User: The target is a DUF1737 domain-containing protein from Pleomorphomonadaceae, possibly one domain of it.
Target sequence: MKLYRYLTGPDDSAFCHRVSQALSGGWELAGPATLVFDPVQGRVICGQPVMKEVPGEDYSPDIKLSDY
The binder is an antibody Fv, a heavy chain (HC) and a light chain (LC), each numbered sequentially.
Starting sequences: VH: EVQLQQSGAELVKPGASVKLSCTASGFDIKIKIMHWVKQRPEKGLEWIGRINPLEDNIKYDPKFQDKATITADTSSNTAYLQLSSLTSEDTAVYYCAGEGTLYLKYWGQGTTLTVSS VL: DIQMTQSPASLSASVGETVTITCRASGNIGNYLAWYQQKQGKSPQLLVYNANKLADGVPSRFSGSGSGTQYSLKINSLQPEDFGSYYCQHAGYRLPTFGGGTKLEIK

Computed backbone of the complex, before any changes:
Amino acid sequence: MKLYRYLTGPDDSAFCHRVSQALSGGWELAGPATLVFDPVQGRVICGQPVMKEVPGEDYSPDIKLSDY
Amino acid sequence: EVQLQQSGAELVKPGASVKLSCTASGFDIKIKIMHWVKQRPEKGLEWIGRINPLEDNIKYDPKFQDKATITADTSSNTAYLQLSSLTSEDTAVYYCAGEGTLYLKYWGQGTTLTVSS
Amino acid sequence: DIQMTQSPASLSASVGETVTITCRASGNIGNYLAWYQQKQGKSPQLLVYNANKLADGVPSRFSGSGSGTQYSLKINSLQPEDFGSYYCQHAGYRLPTFGGGTKLEIK
């Protein structure tokens, strides 16, 4: 099966570590990063799509994506 | 230099609980993944589970899910493995290992647990 | 879940020989495979990751190969310090699993 995560968070080093951790875990970048200004919080929010192929398993909505 | 320092050997009675510790130096467990592995001579290496503090995620092998509880204290840079309702099957060496999702690059020295009446 | 079948369970060889240990997965693991060495009385140590990449400080006489469901660890020119146990591990999927191990004894 192919899995998808859209990683989101503030524009900070913790977000970069989350993306790096996913890449080290076999996730791949699935498109360009996005940035949006959140006018309520007064800060930039980042988004980074990532994908992972997991052979031999079928997708179920009960899957916890953070387990992969 | 990364080091994983585990707590000392434990001798406990059946039915008790025990909490094993693993203190990291040379890296910050807030942004790392800590794993626990059980070793018995006849069973080889068995993966118990892992904790990822960065994603607030804990994952277990289903056969350990009712036996083991993994926690971390990021202020002391220490991961814990608690084992409950101990039996002779829990007699083993327990390793902590890190640092990533996939591969176990750093290993603690192991903690010997003996469950005996 | 993926099961790992490792062979042989034990192996005796002389210094200077070349040995090969194999690991078979119950399904395609996409090269998410590691090899560990455990010397007697010590913790395991990572030798190979991503099926064929040597970990830092591992001698070049070690090599990993394979794809899909079959993987091998080769040790060229066996040295006295190479005796111990070797484990393969599937990683990166739902449940990481170890092979049963290979005990390598030096004659």
């Amino acid at each position: 099966m192919k899995l998808y995560r859209y990683l989101t968070g503030p524009d900070d080093s913790a977000f970069c570590h989350r993306v790096s951790q996913a890449l080290s875990g076999g996730w791949e970048l699935a498109g360009p990063a996005t940035l949006v200004f959140d006018p309520v919080q007064g800060r930039v929010i980042c988004g980074q799509p990532v994908m992972k192929e997991v052979p031999g398993e079928d997708y179920s909505p009960d899957i916890k994506l953070s387990d992969y | 230099e990364v080091q994983l320092q585990q707590s000392g050997a434990e001798l406990v009675k059946p039915g008790a609980s025990v909490k094993l510790s693993c203190t990291a130096s040379g890296f910050d467990i807030k942004i790392k993944i800590m794993h626990w592995v059980k070793q018995r001579p006849e069973k080889g290496l068995e993966w118990i589970g892992r904790i990822n503090p960065l994603e607030d995620n804990i994952k277990y092998d289903p056969k350990f899910q009712d036996k083991a509880t993994i926690t971390a204290d990021t202020s002391s840079n220490t991961a814990y493995l608690q084992l409950s309702s101990l039996t002779s099957e829990d007699t083993a060496v327990y390793y902590c290992a890190g640092e990533g999702t996939l591969y176990l690059k750093y290993w603690g020295q192991g903690t010997t647990l003996t469950v005996s009446s | 879940d993926i099961q790992m079948t490792q062979s042989p369970a034990s192996l005796s060889a002389s210094v200077g020989e070349t040995v090969t240990i194999t690991c078979r997965a119950s399904g395609n693991i996409g090269n998410y495979l590691a090899w560990y060495q455990q010397k007697q009385g010590k913790s395991p140590q990572l030798l190979v990751y991503n099926a064929n990449k040597l970990a830092d400080g591992v001698p070049s006489r070690f090599s990993g190969s394979g794809s899909g469901t079959q993987y091998s660890l080769k040790i060229n020119s066996l040295q006295p310090e190479d005796f111990g146990s070797y484990y393969c591990q599937h990683a990166g999927y739902r449940l990481p699993t170890f092979g049963g191990g290979t005990k390598l004894e030096i004659k």
Both the complex structures and the binding outcomes discussed here are computed, not measured. The first edit is LC Tyr93Arg, in CDR-L3. In the parent, Tyr93 rests against target Val54 and Pro55. How would you describe the impact of LC Tyr93Arg on binding?

Model: Positive, most likely. Arg93 is modelled hydrogen-bonding to the backbone of target Pro55 and Gly56 and forming a salt bridge with Glu57. The likely gain is charge pairing that Tyr cannot offer. This variant becomes the parent.

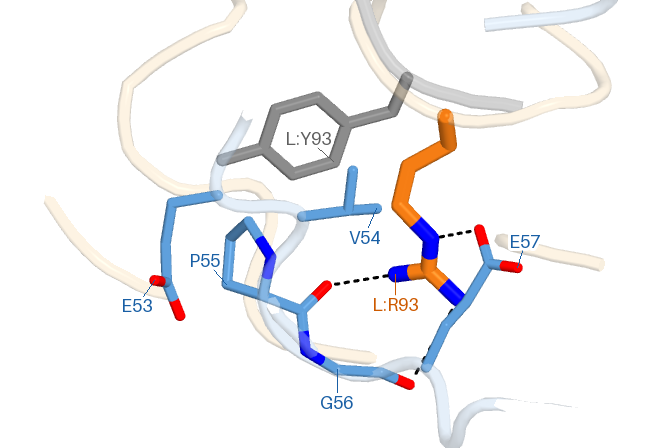
LC Tyr93Arg near target Val54, Pro55, Gly56 and Glu57, with the old side chain in gray, the new one in orange and the target's residues in blue. Each close-up shows one of several predicted models, with close polar atoms joined by dashes; the text follows the consensus of the predictions, so the two can differ.

User: Next come two HC edits together: Leu54Glu in CDR-H2 and Leu102Gln in CDR-H3. Leu54 lies against target His17, Arg18 and Gln21, and Leu102 against Gly25. Is this variant an improvement over the parent for binding the target?

Model: No, it's predicted to be a large step backward, so the parent stays. Neither new side chain is placed with confidence, so no new contacts can be read. Swapping two greasy side chains for polar or charged ones probably costs nonpolar contact, but the pair doesn't show which edit matters more.

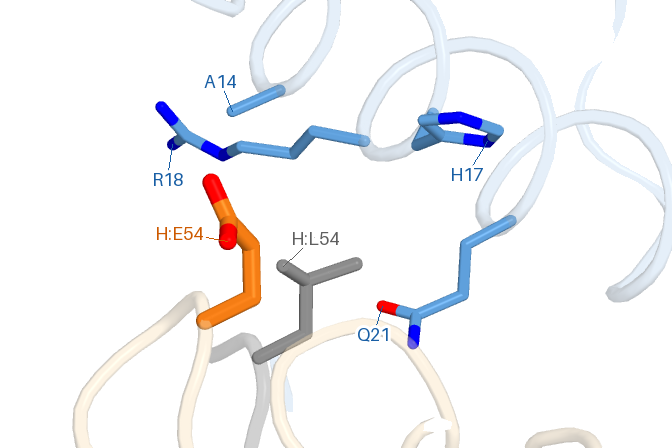
HC Leu54Glu near target Ala14, His17, Arg18 and Gln21.

User: Now three edits: HC Thr101His in CDR-H3, with LC Gly92Tyr and LC Arg93Val in CDR-L3. Thr101 is only loosely near target Ser24, and Gly92 only loosely near Lys52, Val54 and Tyr68. Arg93 holds Pro55, Gly56 and Glu57. True or false: compared with the parent, this variant changes binding to the target very little.

Model: False; predicted binding deteriorates, and the parent stays. Tyr92 does gain contacts with target Glu53, Val54 and Pro55, including a hydrogen bond to the Glu53 backbone. Val93 touches only Val54, and His101 adds nothing firm. Losing Arg93's charge pairing with Glu57 may outweigh the gains, though the three edits can't be separated.

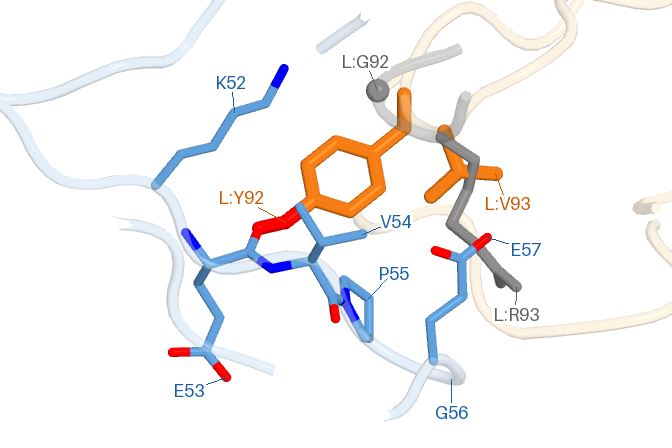
LC Gly92Tyr and LC Arg93Val near target Lys52, Glu53, Val54, Pro55, Gly56 and Glu57.

User: A single edit follows, HC Asn57Asp in CDR-H2. Asn57 hydrogen-bonds to target Ser66 and Asp67. True or false: this variant binds the target less tightly than the parent does.

Model: True, it is predicted to bind less tightly, and the parent stays. Asp57 keeps only a loose approach to Ser66, and both hydrogen bonds disappear. Asp also brings a negative charge close to the target's own Asp67, which is probably unfavorable.

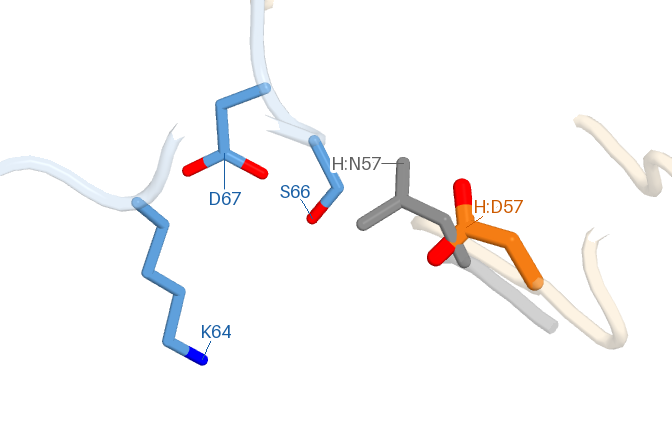
HC Asn57Asp near target Lys64, Ser66 and Asp67.

User: What about the opposite charge there, HC Asn57Arg? The parent still has Asn57 bonded to target Ser66 and Asp67. How would you describe the impact of this edit on binding?

Model: Negative, most likely, so the parent stays. Arg57 still touches Ser66, but the model shows no hydrogen bond and no salt bridge with Asp67. Since both charged replacements are predicted to be worse, the shared loss of Asn's hydrogen bonds is the likelier explanation than charge alone.

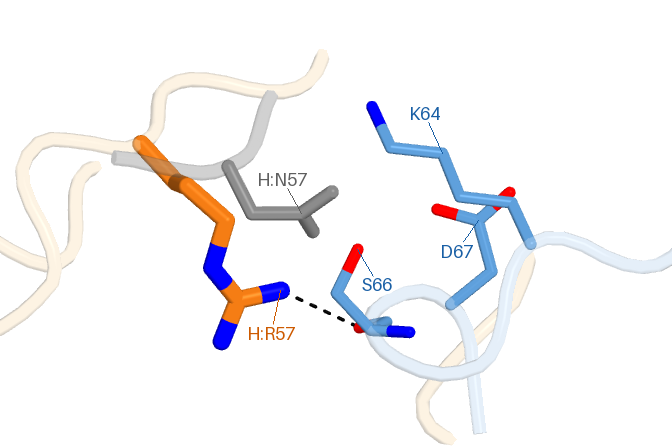
HC Asn57Arg near target Lys64, Ser66 and Asp67.

User: Back to CDR-H2's Leu54, this time alone: HC Leu54Asn. Leu54 covers target His17, Arg18 and Gln21. Is this variant an improvement over the parent?

Model: No, it's a predicted step backward, and the parent stays. Asn54 keeps contact with Arg18 but not with His17 or Gln21. The smaller nonpolar surface is a plausible cause. The LC Arg93 salt bridge with Glu57 also vanishes in this model.

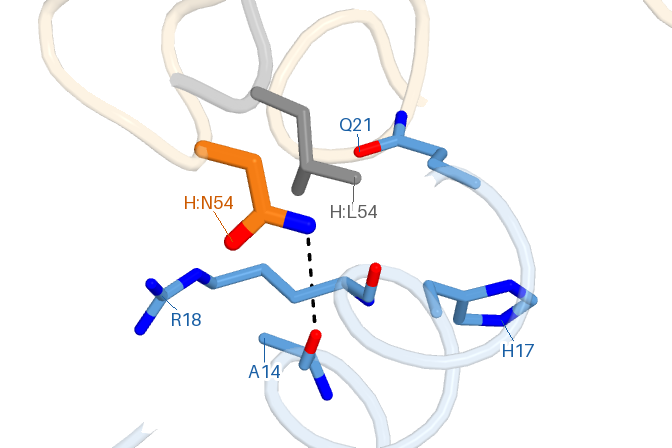
HC Leu54Asn near target Ala14, His17, Arg18 and Gln21.

User: Another triple: HC Lys32Gly in CDR-H1, with LC Gly92Glu and LC Arg93Lys in CDR-L3. Lys32 sits loosely near target Gln21, and Gly92 loosely near Lys52, Val54 and Tyr68. Arg93 binds Pro55, Gly56 and Glu57. True or false: this variant changes binding very little compared with the parent.

Model: False; predicted binding deteriorates, and the parent stays. Glu92 finds no steady contact, Gly32 remains only loosely near Gln21, and Lys93 shifts to Tyr68. Lys keeps Arg's positive charge but not its modelled contacts with Glu57, which may contribute. No single edit can be blamed.

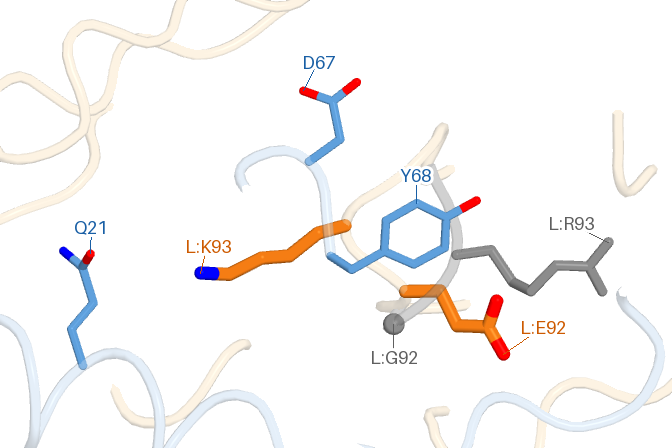
LC Gly92Glu and LC Arg93Lys near target Gln21, Asp67 and Tyr68, with the old binder laid onto the new pose.

User: Next, HC Thr101Asn in CDR-H3 together with LC Arg94Ala in CDR-L3. Thr101 is loosely near target Ser24, while Arg94 lies against Asp67 and Tyr68. True or false: this variant binds the target less tightly than the parent does.

Model: False; it is predicted to bind more tightly, and it becomes the parent. Asn101 now hydrogen-bonds to Ser24, while Ala94 keeps contact with Tyr68 alone. The new polar contact may help, but the two edits share the credit.

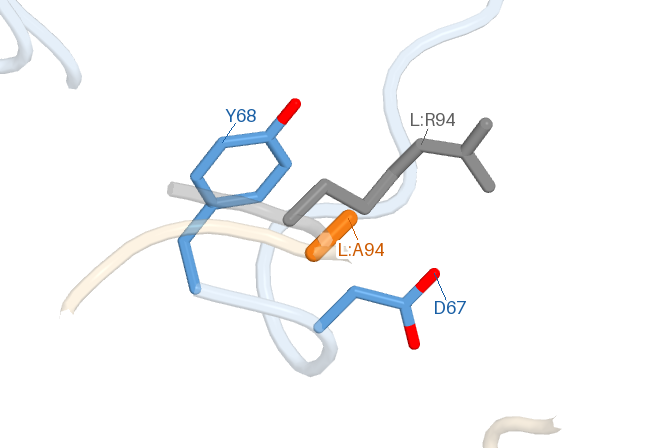
LC Arg94Ala near target Asp67 and Tyr68.

User: On that parent, HC Ile31Tyr in CDR-H1 is combined with LC Gly92Val in CDR-L3. Ile31 touches target His17 and makes a backbone hydrogen bond to Gln21. Gly92 makes a backbone hydrogen bond to Lys52. How would you describe the impact of these edits on binding?

Model: Negligible, most likely, so the parent stays. Tyr31 still meets His17 but loses the bond to Gln21. Val92 touches Pro55 and loses the bond to Lys52, while LC Arg93 gains contacts with Gly56 and Glu57. Gains and losses may simply cancel.

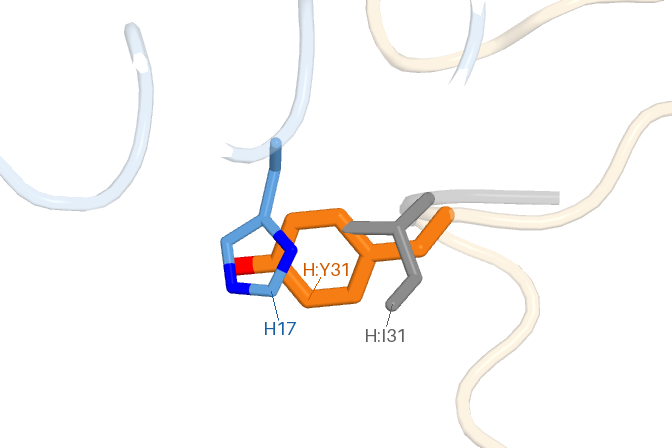
HC Ile31Tyr near target His17.

User: HC Asn57Asp again, now on the newer parent, where Asn57 still bonds to target Ser66 and Asp67. Is this variant an improvement over the parent?

Model: No, it's predicted to be a step backward, and the parent stays. Asp57 is again only loosely near Ser66. HC Arg50 and Lys59 pick up hydrogen bonds to Ser66, but these apparently don't make up for Asn57's lost ones.

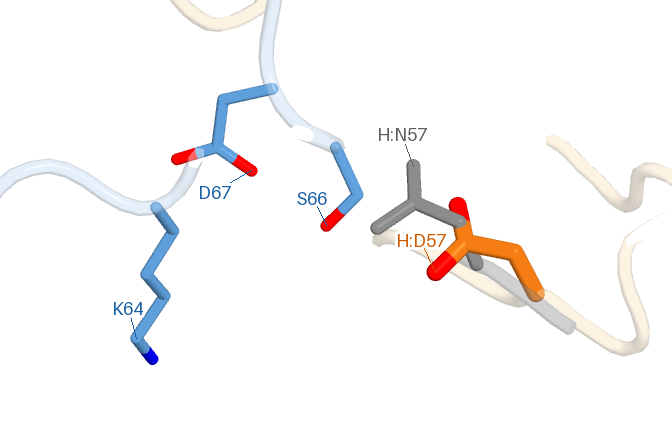
HC Asn57Asp, on the newer parent, near target Lys64, Ser66 and Asp67.

User: Three edits now: HC Ile31Tyr in CDR-H1, HC Arg50Lys in CDR-H2 and LC Arg93Tyr in CDR-L3. Ile31 contacts target His17 and Gln21, and Arg50 hydrogen-bonds to the Asp67 backbone. Arg93 touches Val54, bonds to the Pro55 backbone and pairs with Glu57. True or false: this variant changes binding very little compared with the parent.

Model: False; predicted binding improves, and this variant becomes the parent. Tyr31 and Lys50 keep their predecessors' contacts. Tyr93 touches Val54, Pro55 and Glu57 and still bonds to the Pro55 backbone. Broader aromatic contact may compensate for the lost salt bridge, but the credit belongs to the set.

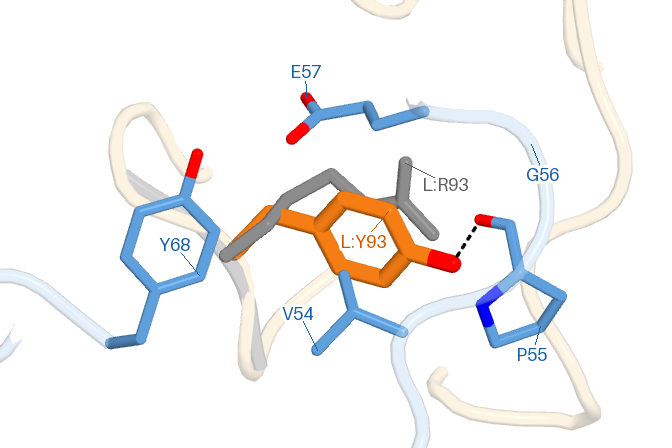
LC Arg93Tyr near target Val54, Pro55, Gly56, Glu57 and Tyr68.

User: Next, HC Asn57Asp in CDR-H2 is paired with LC Gly92Val in CDR-L3. Asn57 bonds to target Ser66 and Asp67, and Gly92's backbone bonds to Lys52. True or false: this variant binds the target less tightly than the parent does.

Model: True, it is predicted to bind less tightly, and the parent stays. Asp57 loses its hydrogen bonds, and Val92 trades the Lys52 bond for contact with Pro55. HC Glu55 also loses its salt bridge with Arg5. Fewer polar contacts probably matter, though the pair alone doesn't divide the blame.

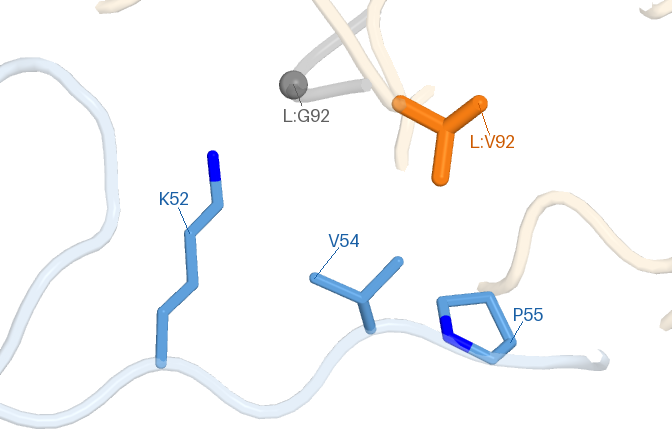
LC Gly92Val near target Lys52, Val54 and Pro55.

User: Two HC edits: Tyr31Asn in CDR-H1 and Asn101Gln in CDR-H3. Tyr31 contacts target His17 and makes a backbone hydrogen bond to Gln21, while Asn101 bonds to Ser24. How would you describe their impact on binding?

Model: Negative, most likely, and the parent stays. Asn31 is only loosely near His17 and Gln21, and Gln101 only loosely near Ser24. Lost aromatic contact at 31 and a lost hydrogen bond at 101 are both plausible causes, not separated here.

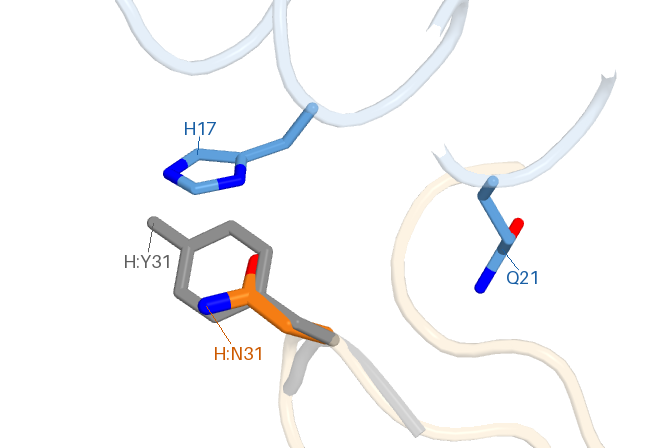
HC Tyr31Asn near target His17 and Gln21.

User: LC Gly92Val now comes alone. Gly92 in CDR-L3 makes its backbone hydrogen bond to target Lys52. Is this variant an improvement over the parent?

Model: No, it's a predicted step backward, and the parent stays. Val92 touches Val54, but the Lys52 bond is gone, and neighboring LC Tyr93 loses Pro55. A side chain at this position probably disturbs the loop's existing contacts.

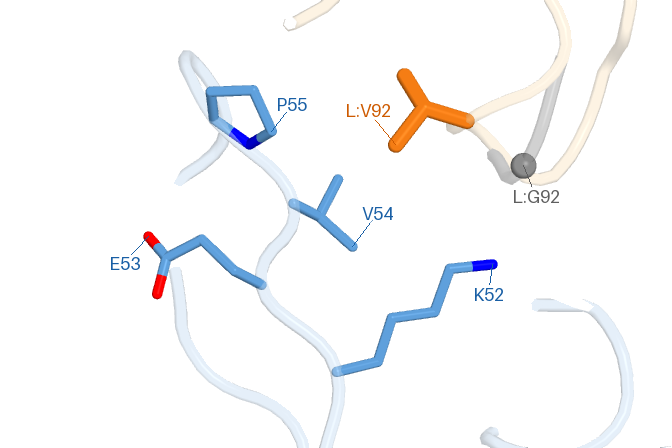
LC Gly92Val, as a single edit, near target Lys52, Glu53, Val54 and Pro55.

User: HC Asn57Asp alone once more, on the current parent, with Asn57 bonded to target Ser66 and Asp67. True or false: this edit changes binding very little.

Model: False; predicted binding deteriorates, this time by a large margin, and the parent stays. Asp57 again loses both hydrogen bonds. HC Lys50 also loses its bond to the Asp67 backbone, and Glu55 its salt bridge with Arg5, so the damage appears to spread beyond one residue.

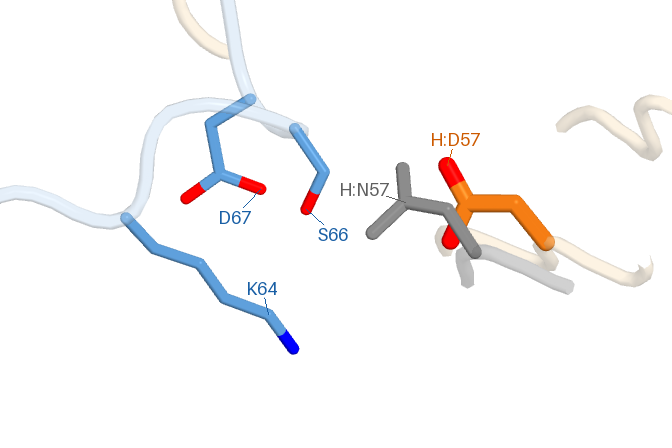
HC Asn57Asp, on the current parent, near target Lys64, Ser66 and Asp67.

User: One more, LC Ala94Val in CDR-L3. Ala94 touches target Tyr68. True or false: this variant binds the target less tightly than the parent does.

Model: True, it is predicted to bind much less tightly. Val94 touches both Asp67 and Tyr68, so the listed contacts don't explain the drop. Extra bulk in a tight spot is one possibility.

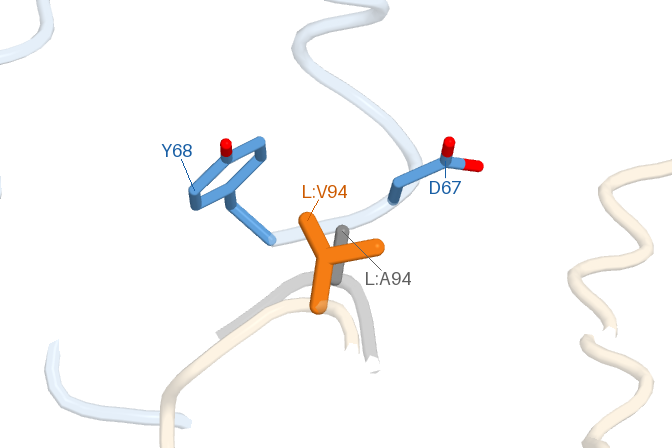
LC Ala94Val near target Asp67 and Tyr68.

User: Which design is the overall best, then?

Model: The parent from the HC Ile31Tyr, HC Arg50Lys and LC Arg93Tyr variant. Against the start, it carries HC Ile31Tyr, Arg50Lys and Thr101Asn, plus LC Arg94Ala; LC 93 is Tyr again. Its predicted binding is far better than the start's, with moderate confidence in the modelled interface.
Final sequences: VH: EVQLQQSGAELVKPGASVKLSCTASGFDIKYKIMHWVKQRPEKGLEWIGKINPLEDNIKYDPKFQDKATITADTSSNTAYLQLSSLTSEDTAVYYCAGEGNLYLKYWGQGTTLTVSS VL: DIQMTQSPASLSASVGETVTITCRASGNIGNYLAWYQQKQGKSPQLLVYNANKLADGVPSRFSGSGSGTQYSLKINSLQPEDFGSYYCQHAGYALPTFGGGTKLEIK

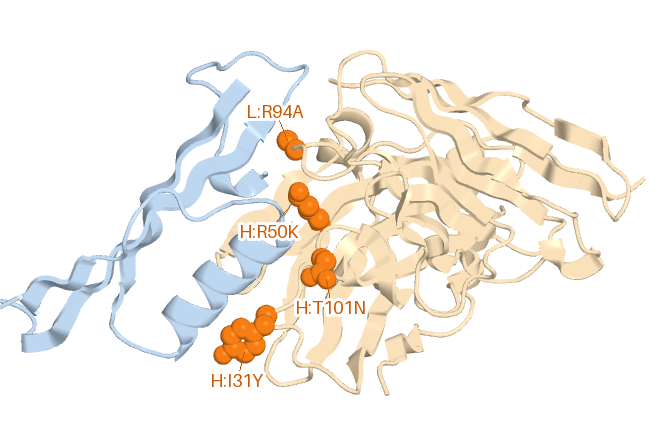
The whole final complex, target in pale blue and binder in pale orange, with the side chains that differ from the start shown as orange spheres.

User: What does this target want from a binder?

Model: The predictions favor a neutral, hydrogen-bonding Asn at HC 57, facing target Ser66 and Asp67; Asp fails there on every parent tried, and Arg fails too. They favor greasy Leu at HC 54 against His17, Arg18 and Gln21: Asn alone is worse, and Glu is much worse alongside a second edit.

In CDR-L3, small residues look best at two positions. Gly92 can bond to Lys52 through its backbone; Val there is worse alone, though level with the parent when paired with HC Ile31Tyr. At 94, Ala is preferred to the bulkier Val. Position 93 depends on context: Arg beats Tyr in the starting design, yet Tyr sits in the best one, while Val and Lys appear only in losing combinations.

Tyr at HC 31 and Asn at HC 101 also belong to the best design, facing His17 and Ser24, but their separate value is unproven. At HC 50, Arg and Lys can both bond to the Asp67 backbone. HC Glu55, with Arg5 and Arg18, and HC Lys59, with Asp67, supply matching charges; neither was varied, so keeping them is a cautious choice. Above all, avoid giving up Asn57's hydrogen bonds or Leu54's nonpolar cover, and avoid adding bulk at LC 92 or 94.